# Nanobody mutations at the surface of a bacterial DUF2703 protein

The surface that this nanobody covers on its target, a bacterial DUF2703 domain-containing protein, is built from two helical stretches with adjoining loop and strand residues. Acidic and basic side chains lie there among exposed hydrophobic ones.

Target sequence: MKTIAICWKRLIDGQDRTCPRCDITGETVRSAADQLKKALSELGIEVILKTEALDFPMFSQDPLQSNRIWIGEKPLEEWVGASVGQSPCCDVCADSECRTLSIGDRTFEEIPERLIIQAGLLAAAELFAEEQAGDAR

Starting nanobody sequence: DVQLVESGGGVVQPGGSLRLSCVASGYTSGILYMGWYRQAPGKEREKVAHIFRSGKLSYADSAKGRFTISRDESKNTVYLQMNSLRPEDTAAYYCRAFIRWDGEIYWGQGTLVTVSS

Folding the sequences together gives this model.
């Protein structure tokens, strides 16, 4: 059984609050992970969703860690050819700016389900390509 | 496409109440959440409240305890009940919808709320 881990980190303050962007991305990440689990199980791939909380000290060292999604060993932006930016966001992040993704002329403050699904499918294709290369050797 | 039409704005005295309505039409089945944002003169637009399709609610700190977001699914309508209004609540209030699949964002045209004595 091959495995794809989807990892999502976000800032959570001492009152168990996160920023509105993270709340929304959390819903799309969970939905995408569930869909990928169903679709890829028929192909012998197990999809695992891991969610992690950042406290303020960790967030302060690098605010762009918050709301970042990893599919396998690559971040989402690498899979879909996006660039990372930032914009003003919320009280939970104090005065820090929050992560954005840009593709073409679109900028996403909240990550849509489609991008996560796209990255998951690309990661699955990469696993099959690795198996074929190993067999050819 | 989604279309959003707000109503219910007006002029009210401090301490008063207003109920805003937002009627959604078009591709409403793709909406992950609807919400209310506001923009006071000279300020950036800010979140007031969200209601997710699941029923989960989220409020800005400035709205907690005074404002209530609710939904009537049979009418594709979201409400914002605003109580104990203050002059600093004066703003244009906008309805927002977010599409889960592609991340498209739709806004209404806004409804003006003025709180003054």
């Amino acid at each position: 059984m091959k495995t794809i881990a989807i990892c999502w980190k976000r800032l959570i303050d001492g009152q168990d609050r996160t920023c509105p962007r993270c709340d929304i991305t959390g819903e799309t990440v969970r939905s995408a992970a569930d869909q990928l689990k169903k679709a890829l199980s028929e192909l012998g791939i197990e999809v695992i969703l891991k969610t992690e909380a950042l406290d303020f000290p960790m967030f302060s060292q690098d605010p762009l860690q918050s709301n970042r999604i990893w599919i396998g060993e690559k971040p989402l932006e690498e899979w879909v050819g996006a660039s990372v930016g930032q914009s003003p966001c919320c009280d939970v992040c104090a005065d820090s700016e929050c992560r954005t993704l840009s593709i073409g002329d679109r900028t996403f403050e909240e990550i849509p389900e489609r991008l996560i699904i796209q990255a998951g499918l690309l990661a699955a294709a990469e696993l099959f390509a690795e198996e074929q290369a190993g067999d050819a050797r | 496409d989604v279309q959003l039409v707000e109503s219910g704005g007006g002029v009210v005295q401090p301490g008063g109440s207003l109920r805003l309505s937002c009627v959604a039409s078009g591709y409403t089945s793709g909406i992950l959440y609807m919400g209310w944002y506001r923009q006071a003169p000279g300020k950036e637009r800010e979140k007031v409240a969200h209601i997710f399709r699941s029923g989960k609610l989220s409020y800005a700190d400035s709205a907690k305890g005074r404002f209530t977001i609710s939904r009537d699914e049979s009418k594709n309508t979201v409400y914002l009940q605003m109580n104990s209004l203050r002059p600093e609540d004066t703003a244009a209030y906008y309805c927002r919808a977010f599409i889960r699949w592609d991340g498209e964002i739709y806004w209404g045209q806004g409804t003006l709320v003025t709180v003054s004595s």

Residues are numbered sequentially along each chain, not by an antibody scheme. At the start, the binder's CDR1 and CDR2 loops rest on the target helix carrying D23, I24 and E27, while CDR3 reaches target I24 and the stretch from R106 to I117. Every structure described here, like every rise or fall in binding, is a computational estimate and not a measurement. Each variant is made from the template, the best design up to that point, and is compared with it.

## CDR3 beside target E110 and E113

With R96P in CDR3, computed binding goes down. The binder's R96 forms a salt bridge with target E110, whereas proline makes no lasting contact with the target. Losing the charge pair is a likely cause, although proline also restricts the backbone and may disturb the base of the loop. The starting design remains the template.

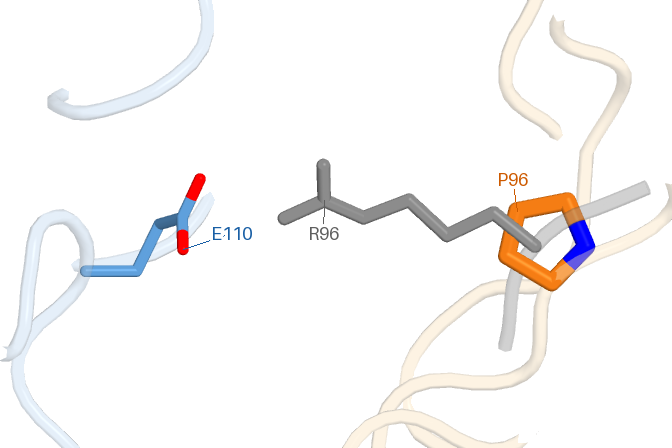
R96P is shown beside target E110, with the old side chain in gray, the new one in orange and the target residue in blue. In every panel, a dashed line is a polar contact in that particular model; a bond that most other predictions lack is treated as absent in the text.

R100E reverses a charge further along CDR3, and computed binding goes up. The arginine's salt bridge with target E113 gives way to a close approach of like charges, normally a penalty. However, the glutamate keeps the packing and the main-chain hydrogen bond with E113, and it adds a hydrogen bond to target S31. Binder F52 also gains contact with target D23. These gains appear to outweigh the repulsion, and R100E is carried forward.

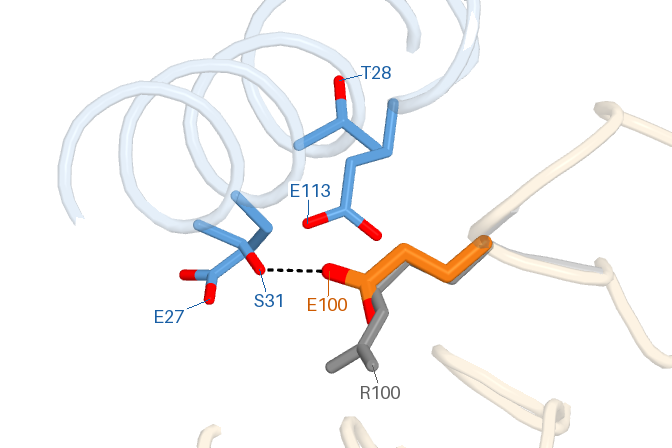
R100E is shown with target E27, T28, S31 and E113.

## The target helix around I24 and its flanks

When Y33W in CDR1 is combined with F52Y in CDR2, computed binding goes down sharply. In the template both rings lie against target I24, and F52 also meets target D23 and E27. The variant has no reliably predicted binding arrangement, so its contacts cannot be read. A larger ring or an added hydroxyl may fit poorly against this helix, but the effects cannot be separated.

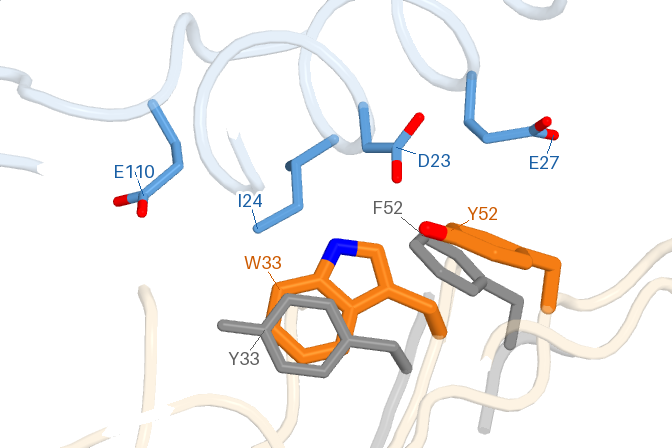
Y33W and F52Y are shown with target D23, I24, E27 and E110.

Pairing S58K in CDR2 with E100L in CDR3 sends computed binding down. Where serine only grazes target D23, lysine forms a salt bridge with it. Leucine keeps the main-chain bond to target E113 and lies against T28, S31 and E113, but it cannot hydrogen-bond to S31 through its side chain. Binder F52 also loses its contact with target D23. The new charge pair and packing seem not to cover these losses, though either mutation could be responsible.

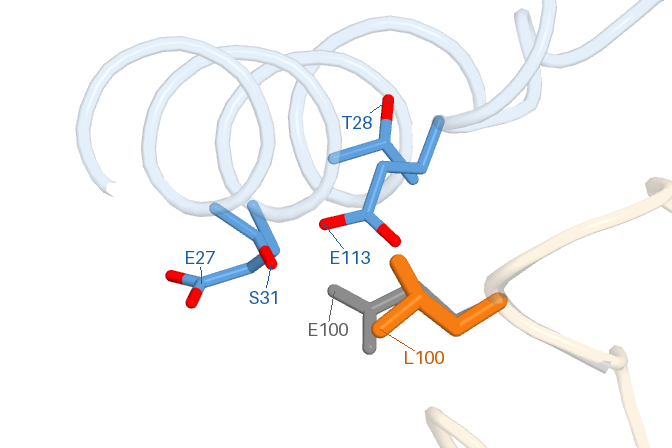
E100L is shown among target E27, T28, S31 and E113.

For F52I in CDR2 together with R96D in CDR3, computed binding goes far down, and the nanobody can no longer be placed on the target with confidence. Isoleucine replaces the flat ring that covers target D23, I24 and E27. Aspartate puts a negative charge where arginine pairs with target E110. Both are plausible causes, and the second agrees with the earlier cost of replacing R96.

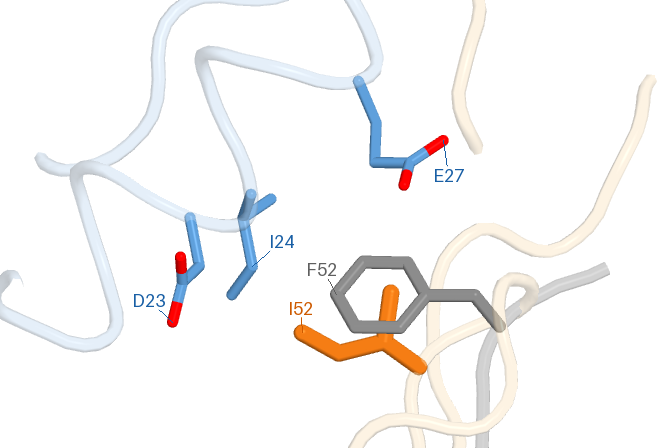
F52I is shown against target D23, I24 and E27.

## The CDR3 tip and the target helix around R114

W101D and E104D, both in CDR3, bring computed binding down steeply. The template's W101 lies across target E113, R114 and I117 and shares a main-chain hydrogen bond with R114, while binder E104 forms a salt bridge with target R106. No dependable model of the variant complex emerges. Aspartate lacks the broad surface of tryptophan, and at position 104 it may be too short to reach its partner, but the share of each is unknown.

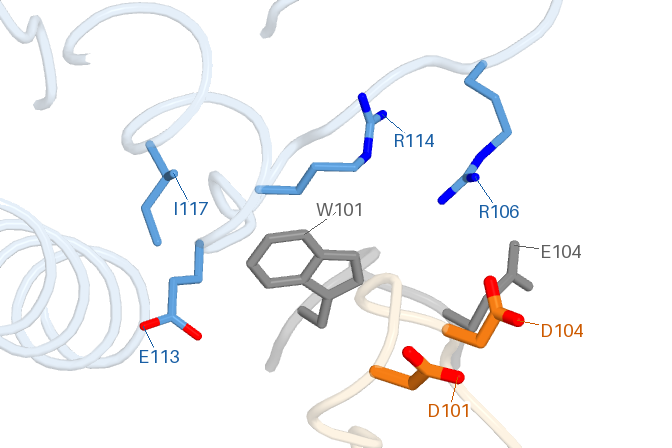
W101D and E104D, with the variant laid onto the template's pose, are shown with target R106, E113, R114 and I117.

With E100Y in CDR3, computed binding goes down. Tyrosine retains the packing and main-chain bond with target E113 and removes the repulsion there, yet it loses the hydrogen bond to target S31. Binder K56 also comes near the like-charged target R30. Among arginine, leucine, tyrosine and glutamate at position 100, only glutamate hydrogen-bonds to S31, which suggests that this bond matters more than avoiding E113's charge.

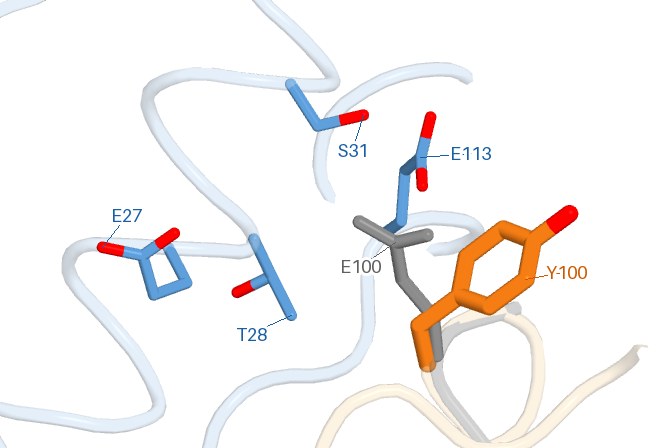
E100Y is shown with target E27, T28, S31 and E113.

## CDR2 at target D23 and CDR3 around target P112

K56R exchanges one basic residue for another in CDR2, and computed binding goes up. Lysine forms a salt bridge with target D23 alone, whereas arginine bridges both D23 and E27. These acids sit about one helical turn apart, a spacing that probably suits arginine's broad guanidinium group. The gain comes even though binder F52 loses its packing against target D23. K56R joins R100E in the template.

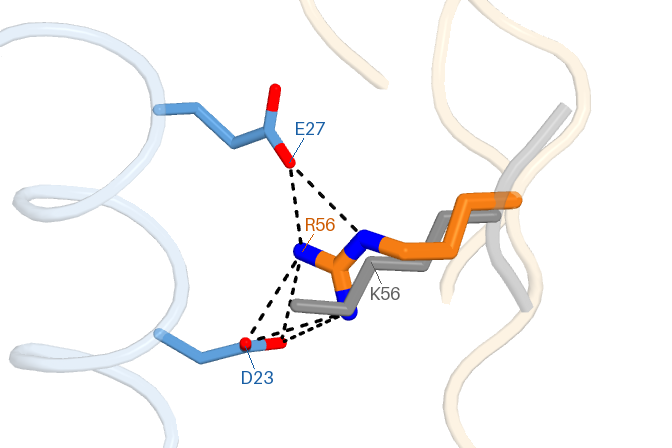
K56R is shown beside target D23 and E27.

After S58N in CDR2 and D102E in CDR3, computed binding goes down by a wide margin. Locally both look useful. Asparagine hydrogen-bonds to target D23, and glutamate keeps the backbone bond to target R106 while adding packing and a salt bridge with R114. Binder F52 and F98 also gain contact with target D23 and T28, respectively. However, binder E100 and W101 stop packing against target E113, and E100 loses its main-chain bond there. A loosened CDR3 tip may cost more than the new contacts return.

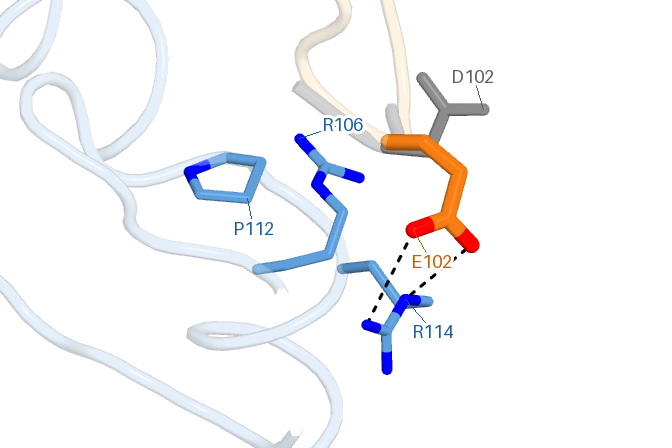
D102E is shown with target R106, P112 and R114.

The CDR3 mutations F98G and G103A together move computed binding up. Glycine gives up the phenylalanine's contacts with target I24 and E110. At position 103, where glycine only brushes target R106 and P112, alanine settles against E110 and P112. Binder Y33 now reaches target E110, binder F52 regains target D23, and binder S54 hydrogen-bonds to target E27. Meanwhile, binder W101 leaves target I117, and binder D102 loses its backbone bond to target R106. Removing the ring may let neighboring residues seat more closely, but neither mutation is tested alone. Both enter the template.

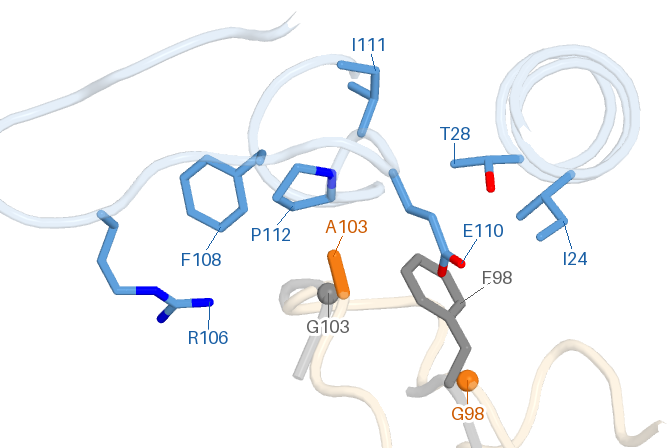
F98G and G103A are shown with target I24, T28, R106, F108, E110, I111 and P112.

## The charged patches at target R106, E110 and E27

E104R reverses a CDR3 charge, and computed binding goes down strongly. The salt bridge with target R106 disappears, and arginine finds no stable partner, as might be expected beside another positive charge. Elsewhere, binder L32 loses target E27, and binder Y33 loses its packing and hydrogen bond with target E110. New polar contacts, from binder K47 and H50 to target D23 and from binder R53 to target S31, apparently do not compensate.

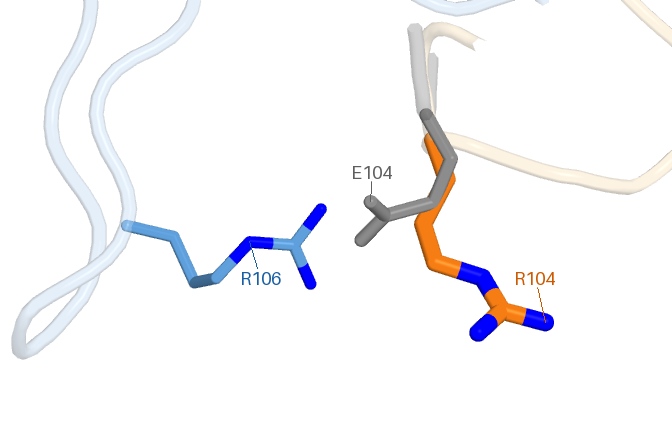
E104R is shown beside target R106.

With R56L in CDR2 and I105Y in CDR3, computed binding goes a long way down. Leucine cannot form arginine's salt bridges with target D23 and E27 and makes no persistent contact. Tyrosine keeps the isoleucine's packing against target E110 and adds a hydrogen bond to its backbone. The nanobody shifts on the target, and binder L32 and Y33 lose hold of target E27 and E110, respectively. Loss of the charged anchor is a reasonable explanation, although the bulkier tyrosine may contribute.

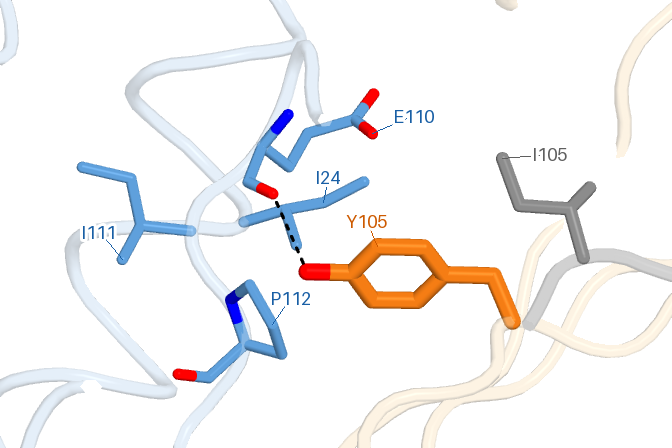
I105Y is shown with target I24, E110, I111 and P112.

The single CDR2 mutation R53S takes computed binding sharply down. Arginine makes only marginal contact with target S31, and serine gains a hydrogen bond to target E27, so the local contacts do not explain the result. The wider changes resemble those of E104R. Binder Y33 loses target E110, binder L32 trades target E27 for E113, and binder K47 and H50 engage target D23. R53 may therefore support the binding arrangement indirectly.

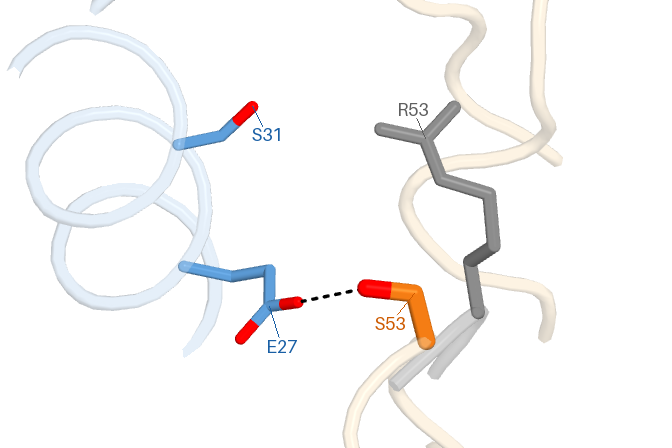
R53S is shown with target E27 and S31.

When I105E is introduced in CDR3, computed binding goes down markedly. Isoleucine rests against target E110, whereas glutamate brings a like charge close to it. Binder Y33 again loses E110, binder L32 moves from target E27 to E113, and binder K47 and H50 pick up target D23. Repulsion probably drives this change. Unlike binder E100, the new glutamate gains no hydrogen bond to offset it.

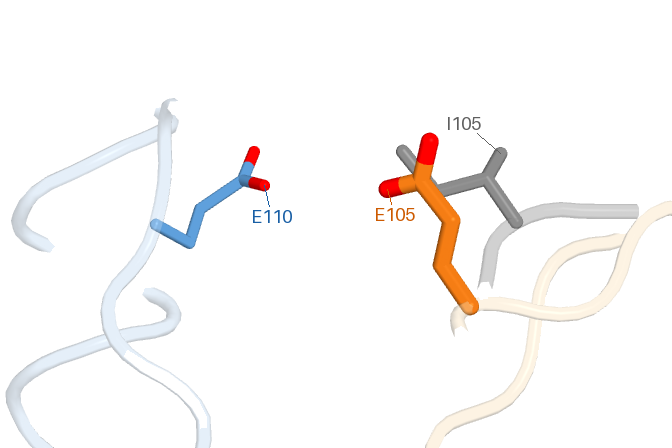
I105E is shown next to target E110.

## The CDR3 tip and the aromatic contacts

D102E, this time alone in CDR3, drives computed binding far down. In this template the aspartate only skims target R106, F108, P112 and R114. Glutamate barely reaches P112, and binder W101 regains target I117. These contacts do not account for so large a drop. Both variants containing D102E fare much worse than their templates, so the shorter aspartate may help to shape the loop.

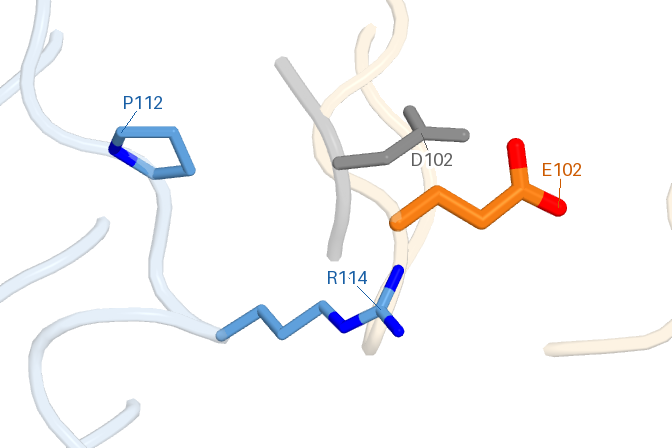
D102E is shown near target P112 and R114.

With F52H in CDR2 and W101Y in CDR3, computed binding goes down heavily. The template's F52 covers target D23, I24 and E27, and its W101 makes packing contacts and main-chain hydrogen bonds with target E113 and R114. The variant's position on the target is too uncertain to assign contacts. Both replacements are smaller and more polar, suggesting that an aromatic ring alone is not enough at one or both sites.

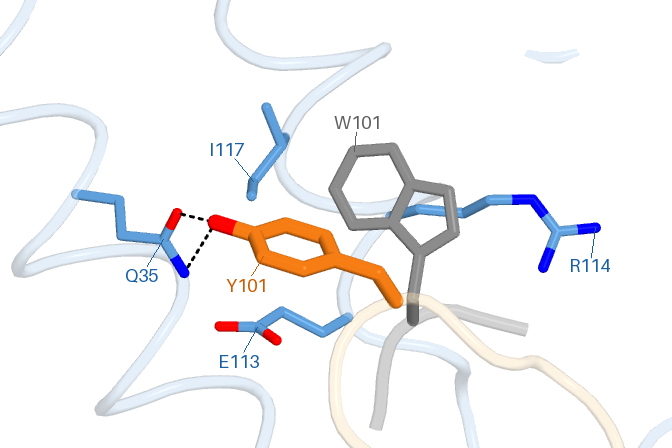
W101Y is shown with target Q35, E113, R114 and I117.

Y33K in CDR1 sends computed binding steeply down. Tyrosine lies against target I24 and E110 and hydrogen-bonds to E110. Lysine could in principle pair with that acid, but no trustworthy bound arrangement is predicted. A flexible, charged chain is probably a poor substitute for a ring that covers hydrophobic I24 while presenting a hydroxyl to E110.

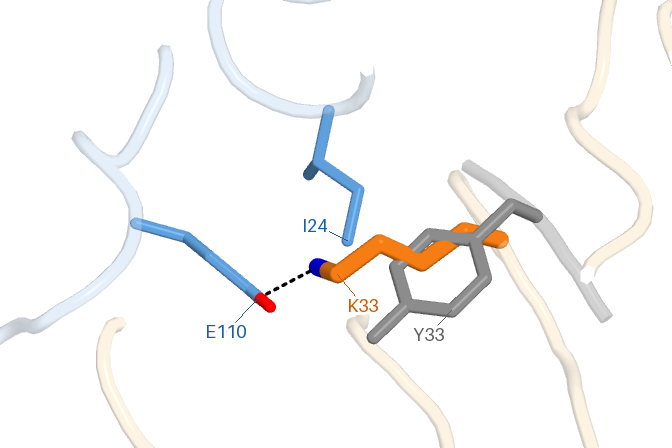
Y33K is shown with target I24 and E110.

## The whole interface

The best design carries K56R, F98G, R100E and G103A. Its computed binding is far above that of the starting nanobody, and its interface is predicted with confidence.

Final nanobody sequence: DVQLVESGGGVVQPGGSLRLSCVASGYTSGILYMGWYRQAPGKEREKVAHIFRSGRLSYADSAKGRFTISRDESKNTVYLQMNSLRPEDTAAYYCRAGIEWDAEIYWGQGTLVTVSS

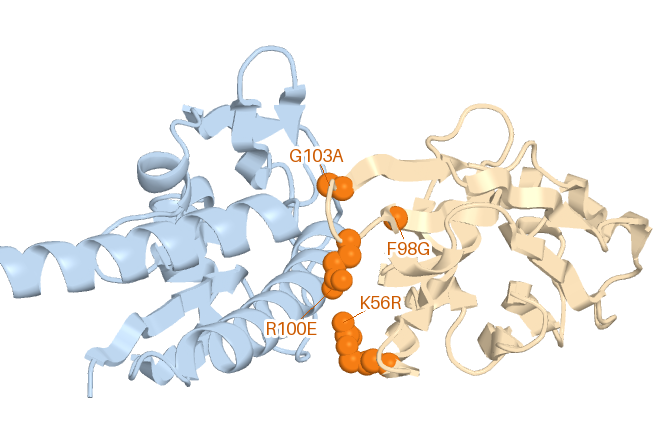
The whole final complex is shown with the target in pale blue, the binder in pale orange and the side chains that differ from the start as orange spheres.

Along the target helix bearing D23, I24 and E27, the predictions favor aromatic cover for I24 from binder Y33 and F52, with polar partners for the flanking acids. Arginine at binder position 56 spans both acids, supported by hydrogen bonds from binder S54 and S58. Around target E110 and P112, they favor the binder's basic R96, the hydrogen-bonding ring of Y33, nonpolar I105, and the small residues G98 and A103 as a pair. At the CDR3 tip, they favor glutamate at 100 to reach target S31, tryptophan at 101 against target E113 and R114, and glutamate at 104 opposite target R106.

The predictions disfavor proline at binder position 96, lysine at 33, a positive charge at 104 and a negative charge at 105. Every variant that replaces binder Y33, F52 or W101 fares much worse, although only Y33 is changed in isolation. Binder R53 and D102 are also best retained despite their slight contact with the target. New salt bridges and hydrogen bonds do not raise computed binding in the variants where binder Y33 loses target E110 or the CDR3 tip loses its packing against target E113.